# A nanobody against a halobacterial output domain, mutation by mutation

The target is a halobacterial output domain-containing protein from Halobacteria, and the sequence used here may be just one domain of it. The binding site combines a strand, the helical segments beside it and the adjoining loops, mixing hydrophobic and charged side chains.

Target sequence: MAPSTPRDSDTSPDLLVDIVETLETHGLPSDSYQLHDAVDVEALERLLVSSAGDVEVRFTVEGIQLVVTQDGVDVLLDEPAGSPDH

The binder is a nanobody (VHH) with three variable loops, CDR1 to CDR3. Residues are numbered sequentially along each chain, without an antibody numbering scheme.

Starting nanobody: QLQLVESGGGLVQPGGSLRLSCEASGFAVSSRNMGWYRQAPGKQRELVAFIFVNGVEIYADSVKGRFTISRDNAKNTVYLQMNSLRPEDTAIYYCATSDYPDYVPGEEADYWGKGTPVTVSS

At the start, the binder's Glu57, Tyr59 and Asp61 form backbone-to-backbone hydrogen bonds with target Arg58, Glu56 and Asp54, respectively, much as neighbouring strands do in a sheet.

All structures and outcomes come from a structure prediction model and its scoring of the interface, with nothing measured in a lab. Each trial makes one mutation in the parent sequence, meaning the best design so far, and is judged against it.

## CDR2 along the target's strand

What does Val56Asn do in the binder's CDR2? It is predicted to weaken binding greatly. Valine rests against target Val39 and Phe59, whereas the asparagine variant cannot be placed on the target with confidence, so its contacts are unknown. A likely reason is that a polar amide gives up its hydrogen bonds to water on burial, and these two hydrophobic side chains offer none in return.

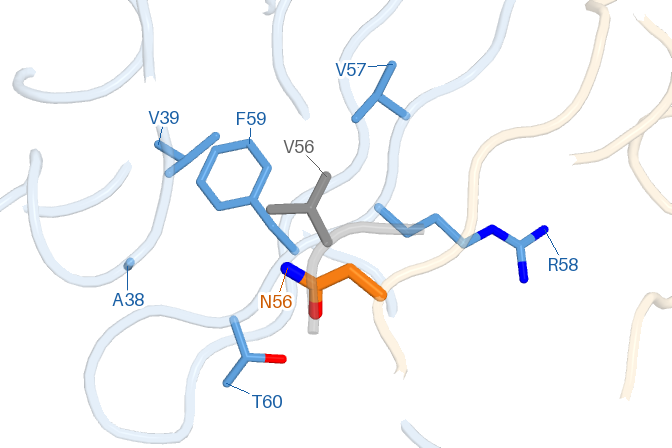
Binder Val56Asn, with the old side chain in gray, the new one in orange and target residues, including Val39 and Phe59, in blue. The close-ups each come from a single predicted structure, whose polar contacts are dashed; only those that persist from model to model count as bonds in the text.

How does Tyr59His, further along CDR2, compare with the parent sequence? It is inferior by the score. Besides its backbone bond to target Glu56, the tyrosine lies against target Arg58. With histidine, no reliable arrangement of the complex emerges. The smaller, more polar ring may be a poorer partner for the arginine in this background, although there are no dependable contacts to confirm it.

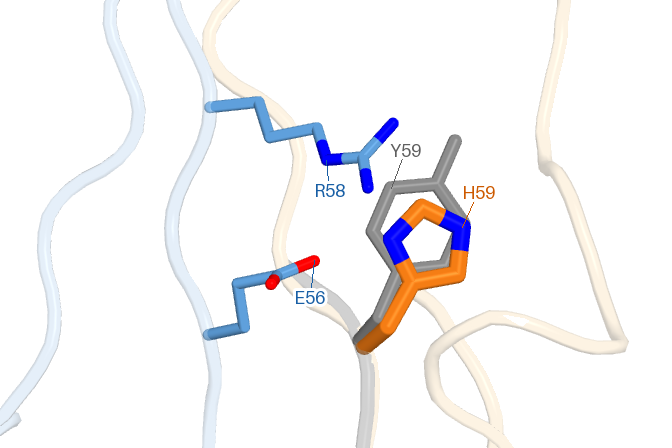
Binder Tyr59His beside target Glu56 and Arg58.

What happens when Val56Leu lengthens the side chain by one carbon? The variant underperforms in silico by a wide margin. Valine's fit against target Val39 and Phe59 again gives way to an uncertain placement of the binder. Since leucine is also hydrophobic, the result suggests that size and shape matter here as well as polarity.

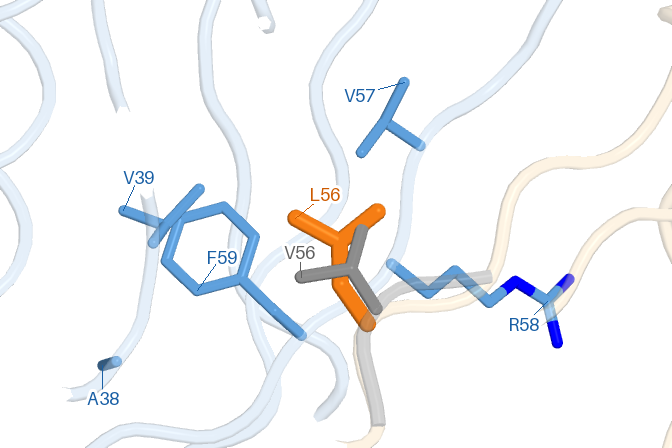
Binder Val56Leu among target Val39, Val57 and Phe59.

And when Ile58Val takes a carbon away from another CDR2 side chain? This variant is far superior by the score and becomes the parent sequence. Both residues nestle against target Leu47, Val55 and Val57, so the list of partners does not explain the gain. Valine keeps isoleucine's branch next to the backbone, and its smaller bulk may let the two chains settle together more comfortably.

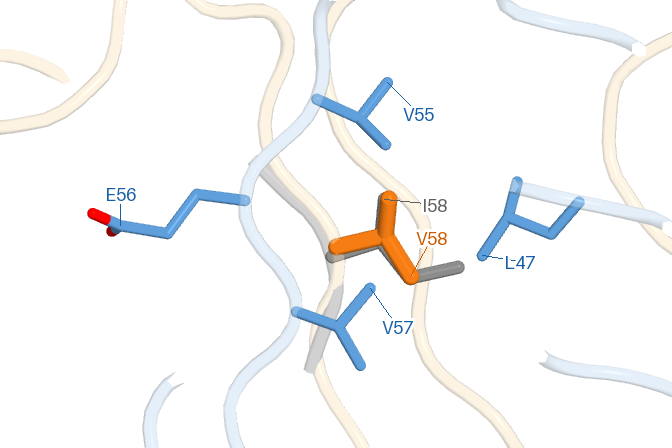
Binder Ile58Val with target Leu47, Val55 and Val57.

## The paired strands and the outlying loop positions

Does Ser98Asp, which adds a negative charge to CDR3, make a difference? It is predicted to weaken binding, and serine stays. Neither residue keeps a steady hold on the target, so direct contacts give no explanation. The charge might disturb the loop's conformation or be unwelcome near a target that is acidic overall.

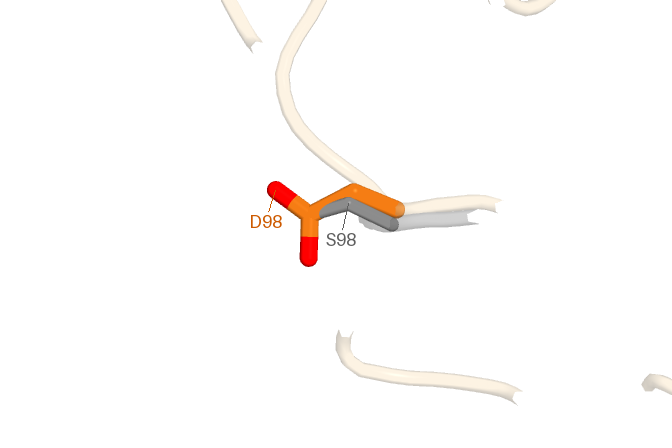
Binder Ser98Asp, with no target residue near enough to be drawn.

How does Tyr59His fare now that the binder carries Val58? It is about level with the parent sequence by the score and is not adopted. Both residues make the backbone bond to target Glu56, and in this background tyrosine no longer rests steadily on target Arg58. There may therefore be less to lose by replacing it. The same mutation can have different effects in different parent sequences.

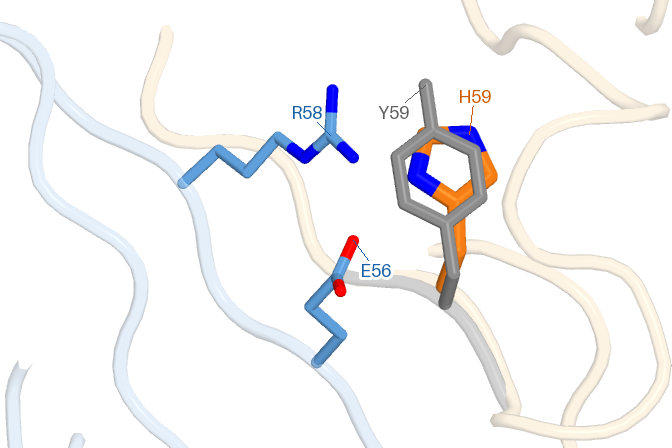
Binder Tyr59His in the Val58 background, near target Glu56 and Arg58.

What comes of Ser31Asp in CDR1? Predicted binding is essentially unchanged, and the parent sequence is retained. The position has no lasting contact with the target before or after. Because this mutation adds the same charge as Ser98Asp, the penalty there probably reflects local surroundings more than the binder's net charge.

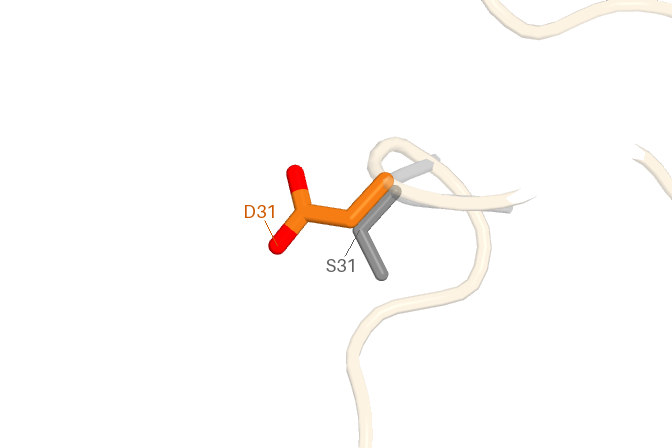
Binder Ser31Asp, with no target residue within drawing range.

What is the effect of Glu57Ala in CDR2? It underperforms in silico. Glutamate's backbone is hydrogen-bonded to that of target Arg58, while alanine only grazes target Glu56, Val57 and Arg58. A new contact between binder Val104 and target Leu47 does not make up the difference. Alanine has the same backbone groups, so the glutamate side chain may help indirectly, by favoring an extended strand or through attraction to the nearby arginine.

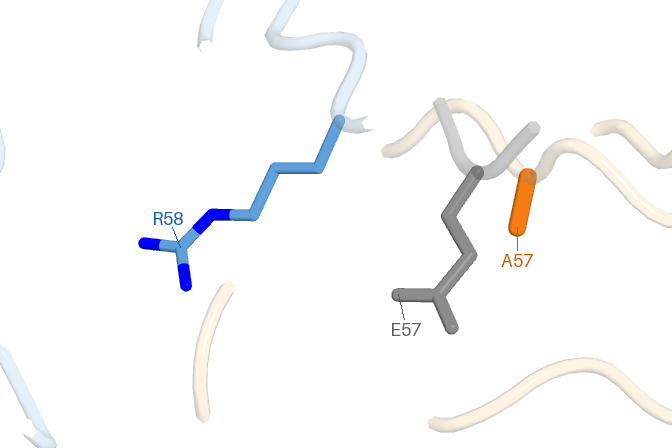
Binder Glu57Ala opposite target Arg58.

How does the design respond to the aromatic ring of Val56Phe? It is far inferior by the score. Phenylalanine touches target Val39 and Phe59 just as valine does, but having the same neighbours does not guarantee the same fit. The ring is probably too bulky for this spot and may strain the adjacent strand pairing.

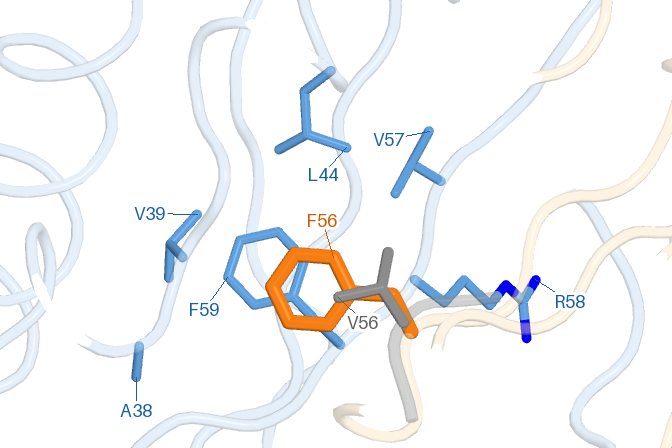
Binder Val56Phe among target Val39, Leu44, Val57 and Phe59.

What does Tyr59Trp, with its double ring, bring? It is predicted to weaken binding. The backbone bond to target Glu56 survives, but binder Lys64, in the framework, loses its contact with that same glutamate, while binder Val104 gains one with target Leu47. One reading is that the larger ring crowds the area around target Glu56 and displaces the lysine.

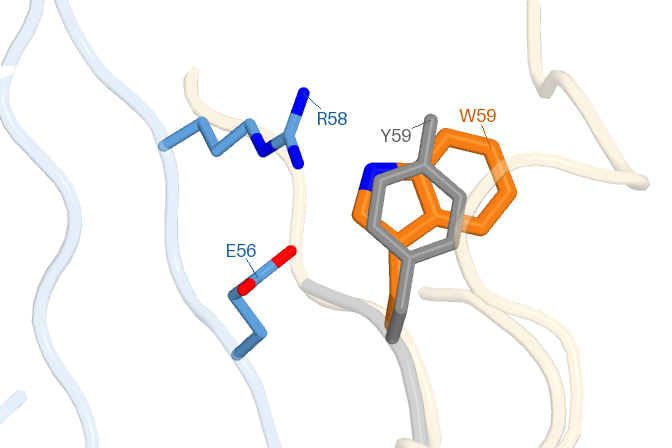
Binder Tyr59Trp next to target Glu56 and Arg58.

What about Tyr59Phe, which removes the hydroxyl group? The variant performs about the same in silico, so tyrosine remains. The backbone bond to target Glu56 persists, and binder Asp61 picks up a contact with target Val55. With binder Val58 in place, position 59 appears to contribute mainly through its backbone and accepts each of the single rings tried.

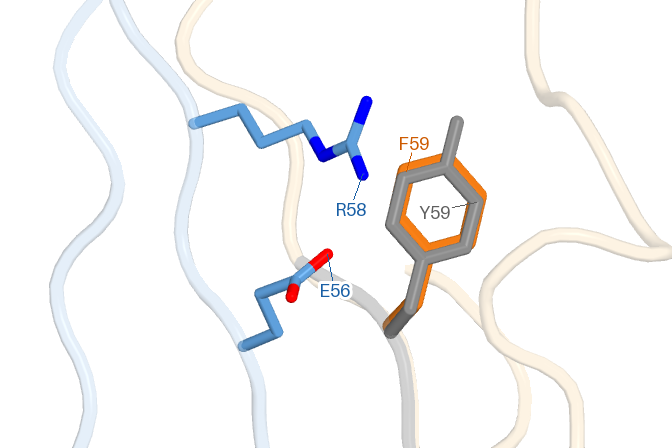
Binder Tyr59Phe alongside target Glu56 and Arg58.

## CDR2 and CDR3 around the target's helices

Where does Asn54Gly, which removes a CDR2 side chain, leave the design? It outperforms the parent sequence in silico and is carried forward with Val58. Asparagine forms a hydrogen bond to the backbone of target Ala38, whereas glycine has no steady partner. Elsewhere, binder Phe52 and Val104 both come to lie against target Leu47. The amide may have cost more to shield from water than its bond repaid, or the bond may have held the binder in a less favorable position.

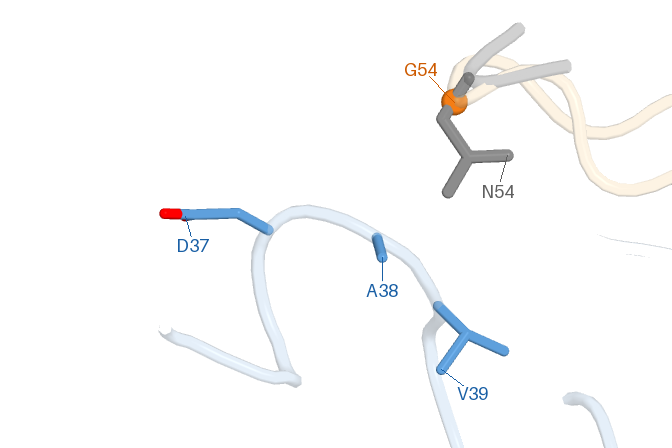
Binder Asn54Gly near target Asp37, Ala38 and Val39.

What happens if Val58Ile restores the starting residue in this background? Binding is predicted to weaken sharply, so valine is kept. Position 58 still meets target Leu47, Val55 and Val57, but CDR3 loses ground. Binder Asp102 gives up its salt bridge to target Arg46, and binder Val104 parts from target Ala43 and Arg46. This suggests that one extra carbon acts as a wedge, shifting the binder enough to loosen another loop, which agrees with the large gain from Ile58Val.

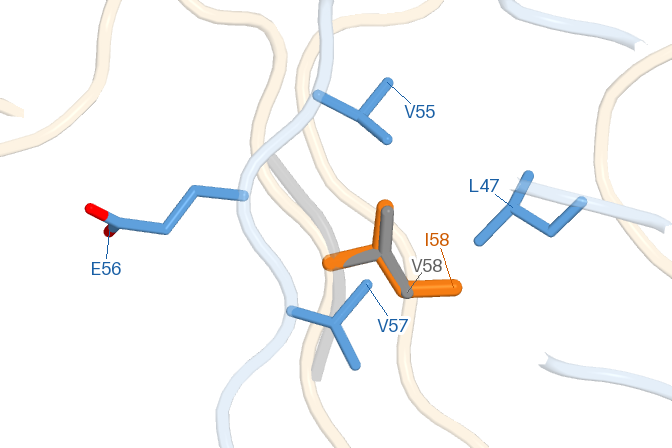
Binder Val58Ile facing target Leu47, Val55 and Val57.

How does Val104Tyr in CDR3 turn out? It is inferior by the score. Valine spans target Ala43, Arg46 and Leu47 on one face of a helix, while tyrosine keeps only Ala43. Binder Phe52 also leaves target Leu47, and binder Asp102 loses a backbone hydrogen bond with target Arg46. The like charges of binder Asp61 and target Asp54 move apart, but any relief is evidently too small to compensate. The large ring probably prevents the loop from lying snugly on the helix.

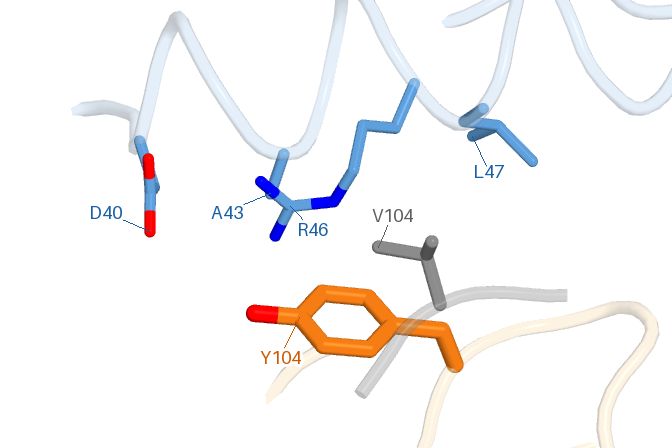
Binder Val104Tyr with target Asp40, Ala43, Arg46 and Leu47.

What follows when Gly54Leu puts a hydrophobic side chain into CDR2? The mutation is predicted to strengthen binding, and Leu54 joins Val58 in the parent sequence. Where glycine makes no steady contact, leucine reaches target Asp37, Ala38 and Val39, and the added packing plausibly accounts for the gain. With leucine ahead of glycine and glycine ahead of asparagine, the drawback of asparagine seems to lie in its polar chemistry more than its size.

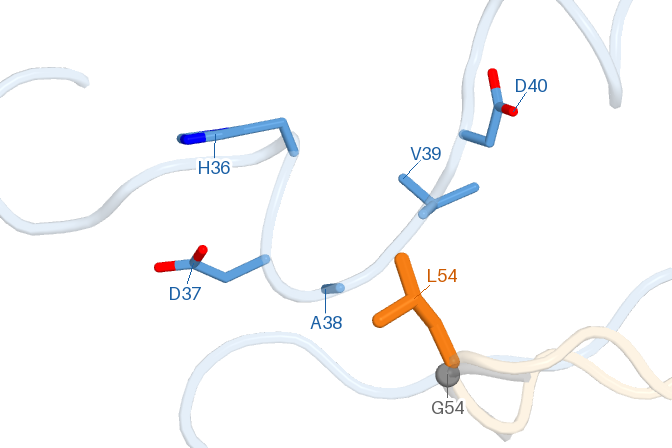
Binder Gly54Leu beside target Asp37, Ala38 and Val39.

How does Val104Tyr fare with binder Leu54 present? It underperforms heavily in silico, and valine stays. This time tyrosine retains target Arg46 and Leu47 but loses Ala43. Binder Phe52 again separates from target Leu47, and two backbone hydrogen bonds disappear, those of binder Asp102 with target Arg46 and binder Pro105 with target Ser50. Tyrosine sits differently in the two backgrounds, yet in both it appears to pry neighbouring contacts loose.

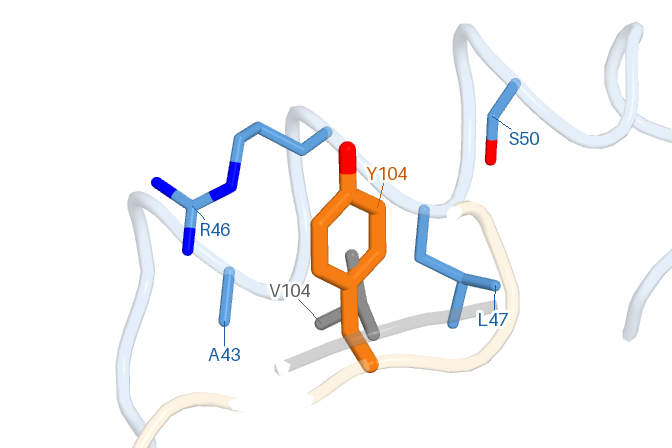
Binder Val104Tyr in the Leu54 background, near target Ala43, Arg46, Leu47 and Ser50.

What does Val56Leu do between binder Leu54 and Val58? It is predicted to weaken binding and is not taken up. Leucine keeps valine's partners, target Val39 and Phe59, and also reaches target Val57, so touching more of the target is no assurance of a better fit. As with the other replacements here, the likely explanation is that compact valine, which favors strand conformations, matches the available space better.

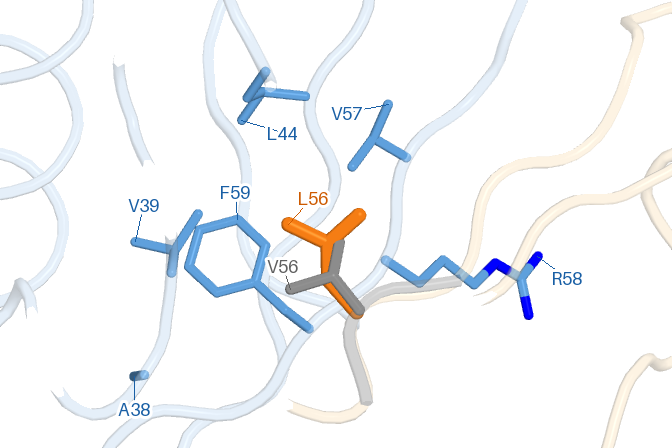
Binder Val56Leu in the Leu54/Val58 background, among target Val39, Leu44, Val57 and Phe59.

## The whole interface

The best design in the series carries Asn54Leu/Ile58Val. It is far superior to the starting nanobody by the score, and its interface is predicted with confidence.

Final nanobody: QLQLVESGGGLVQPGGSLRLSCEASGFAVSSRNMGWYRQAPGKQRELVAFIFVLGVEVYADSVKGRFTISRDNAKNTVYLQMNSLRPEDTAIYYCATSDYPDYVPGEEADYWGKGTPVTVSS

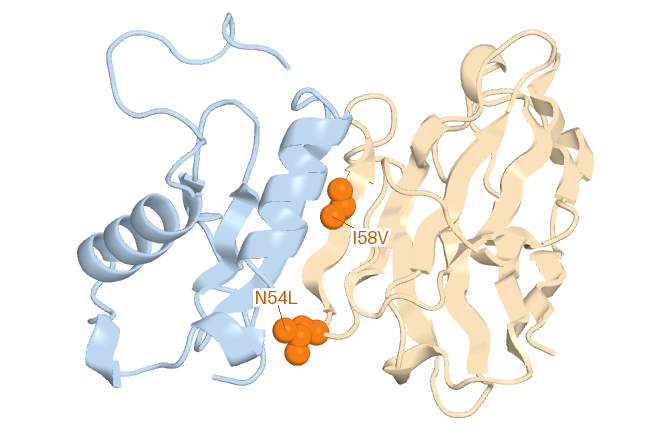
The whole final complex, with the target in pale blue, the binder in pale orange and the side chains changed by Asn54Leu/Ile58Val as orange spheres.

What does this target want from a binder? The predictions favor a backbone that pairs with the target's strand, with hydrophobic side chains closely sized to the surface beside it. Binder Glu57, Tyr59 and Asp61 supply the pairing, and binder Lys64 adds a salt bridge to target Glu56. Glutamate is preferred to alanine at binder position 57, while tyrosine, phenylalanine and histidine do about equally well at 59 once Val58 is present.

Valine is strongly favored at binder position 56, against target Val39 and Phe59, and at 58, against target Leu47, Val55 and Val57. Binder position 54 has room for a larger hydrophobic residue, with leucine the best of those tried. On the helix, compact Val104 joins binder Phe52 and Pro105 around target Leu47. Binder Asp102 and Glu107 form salt bridges to target Arg46, although no trial tests these two directly.

The predictions argue against polar or larger residues at binder position 56, isoleucine at 58, tryptophan at 59, aspartate at 98 and tyrosine at 104. Above all, they disfavor extra bulk where a valine already fits against the target.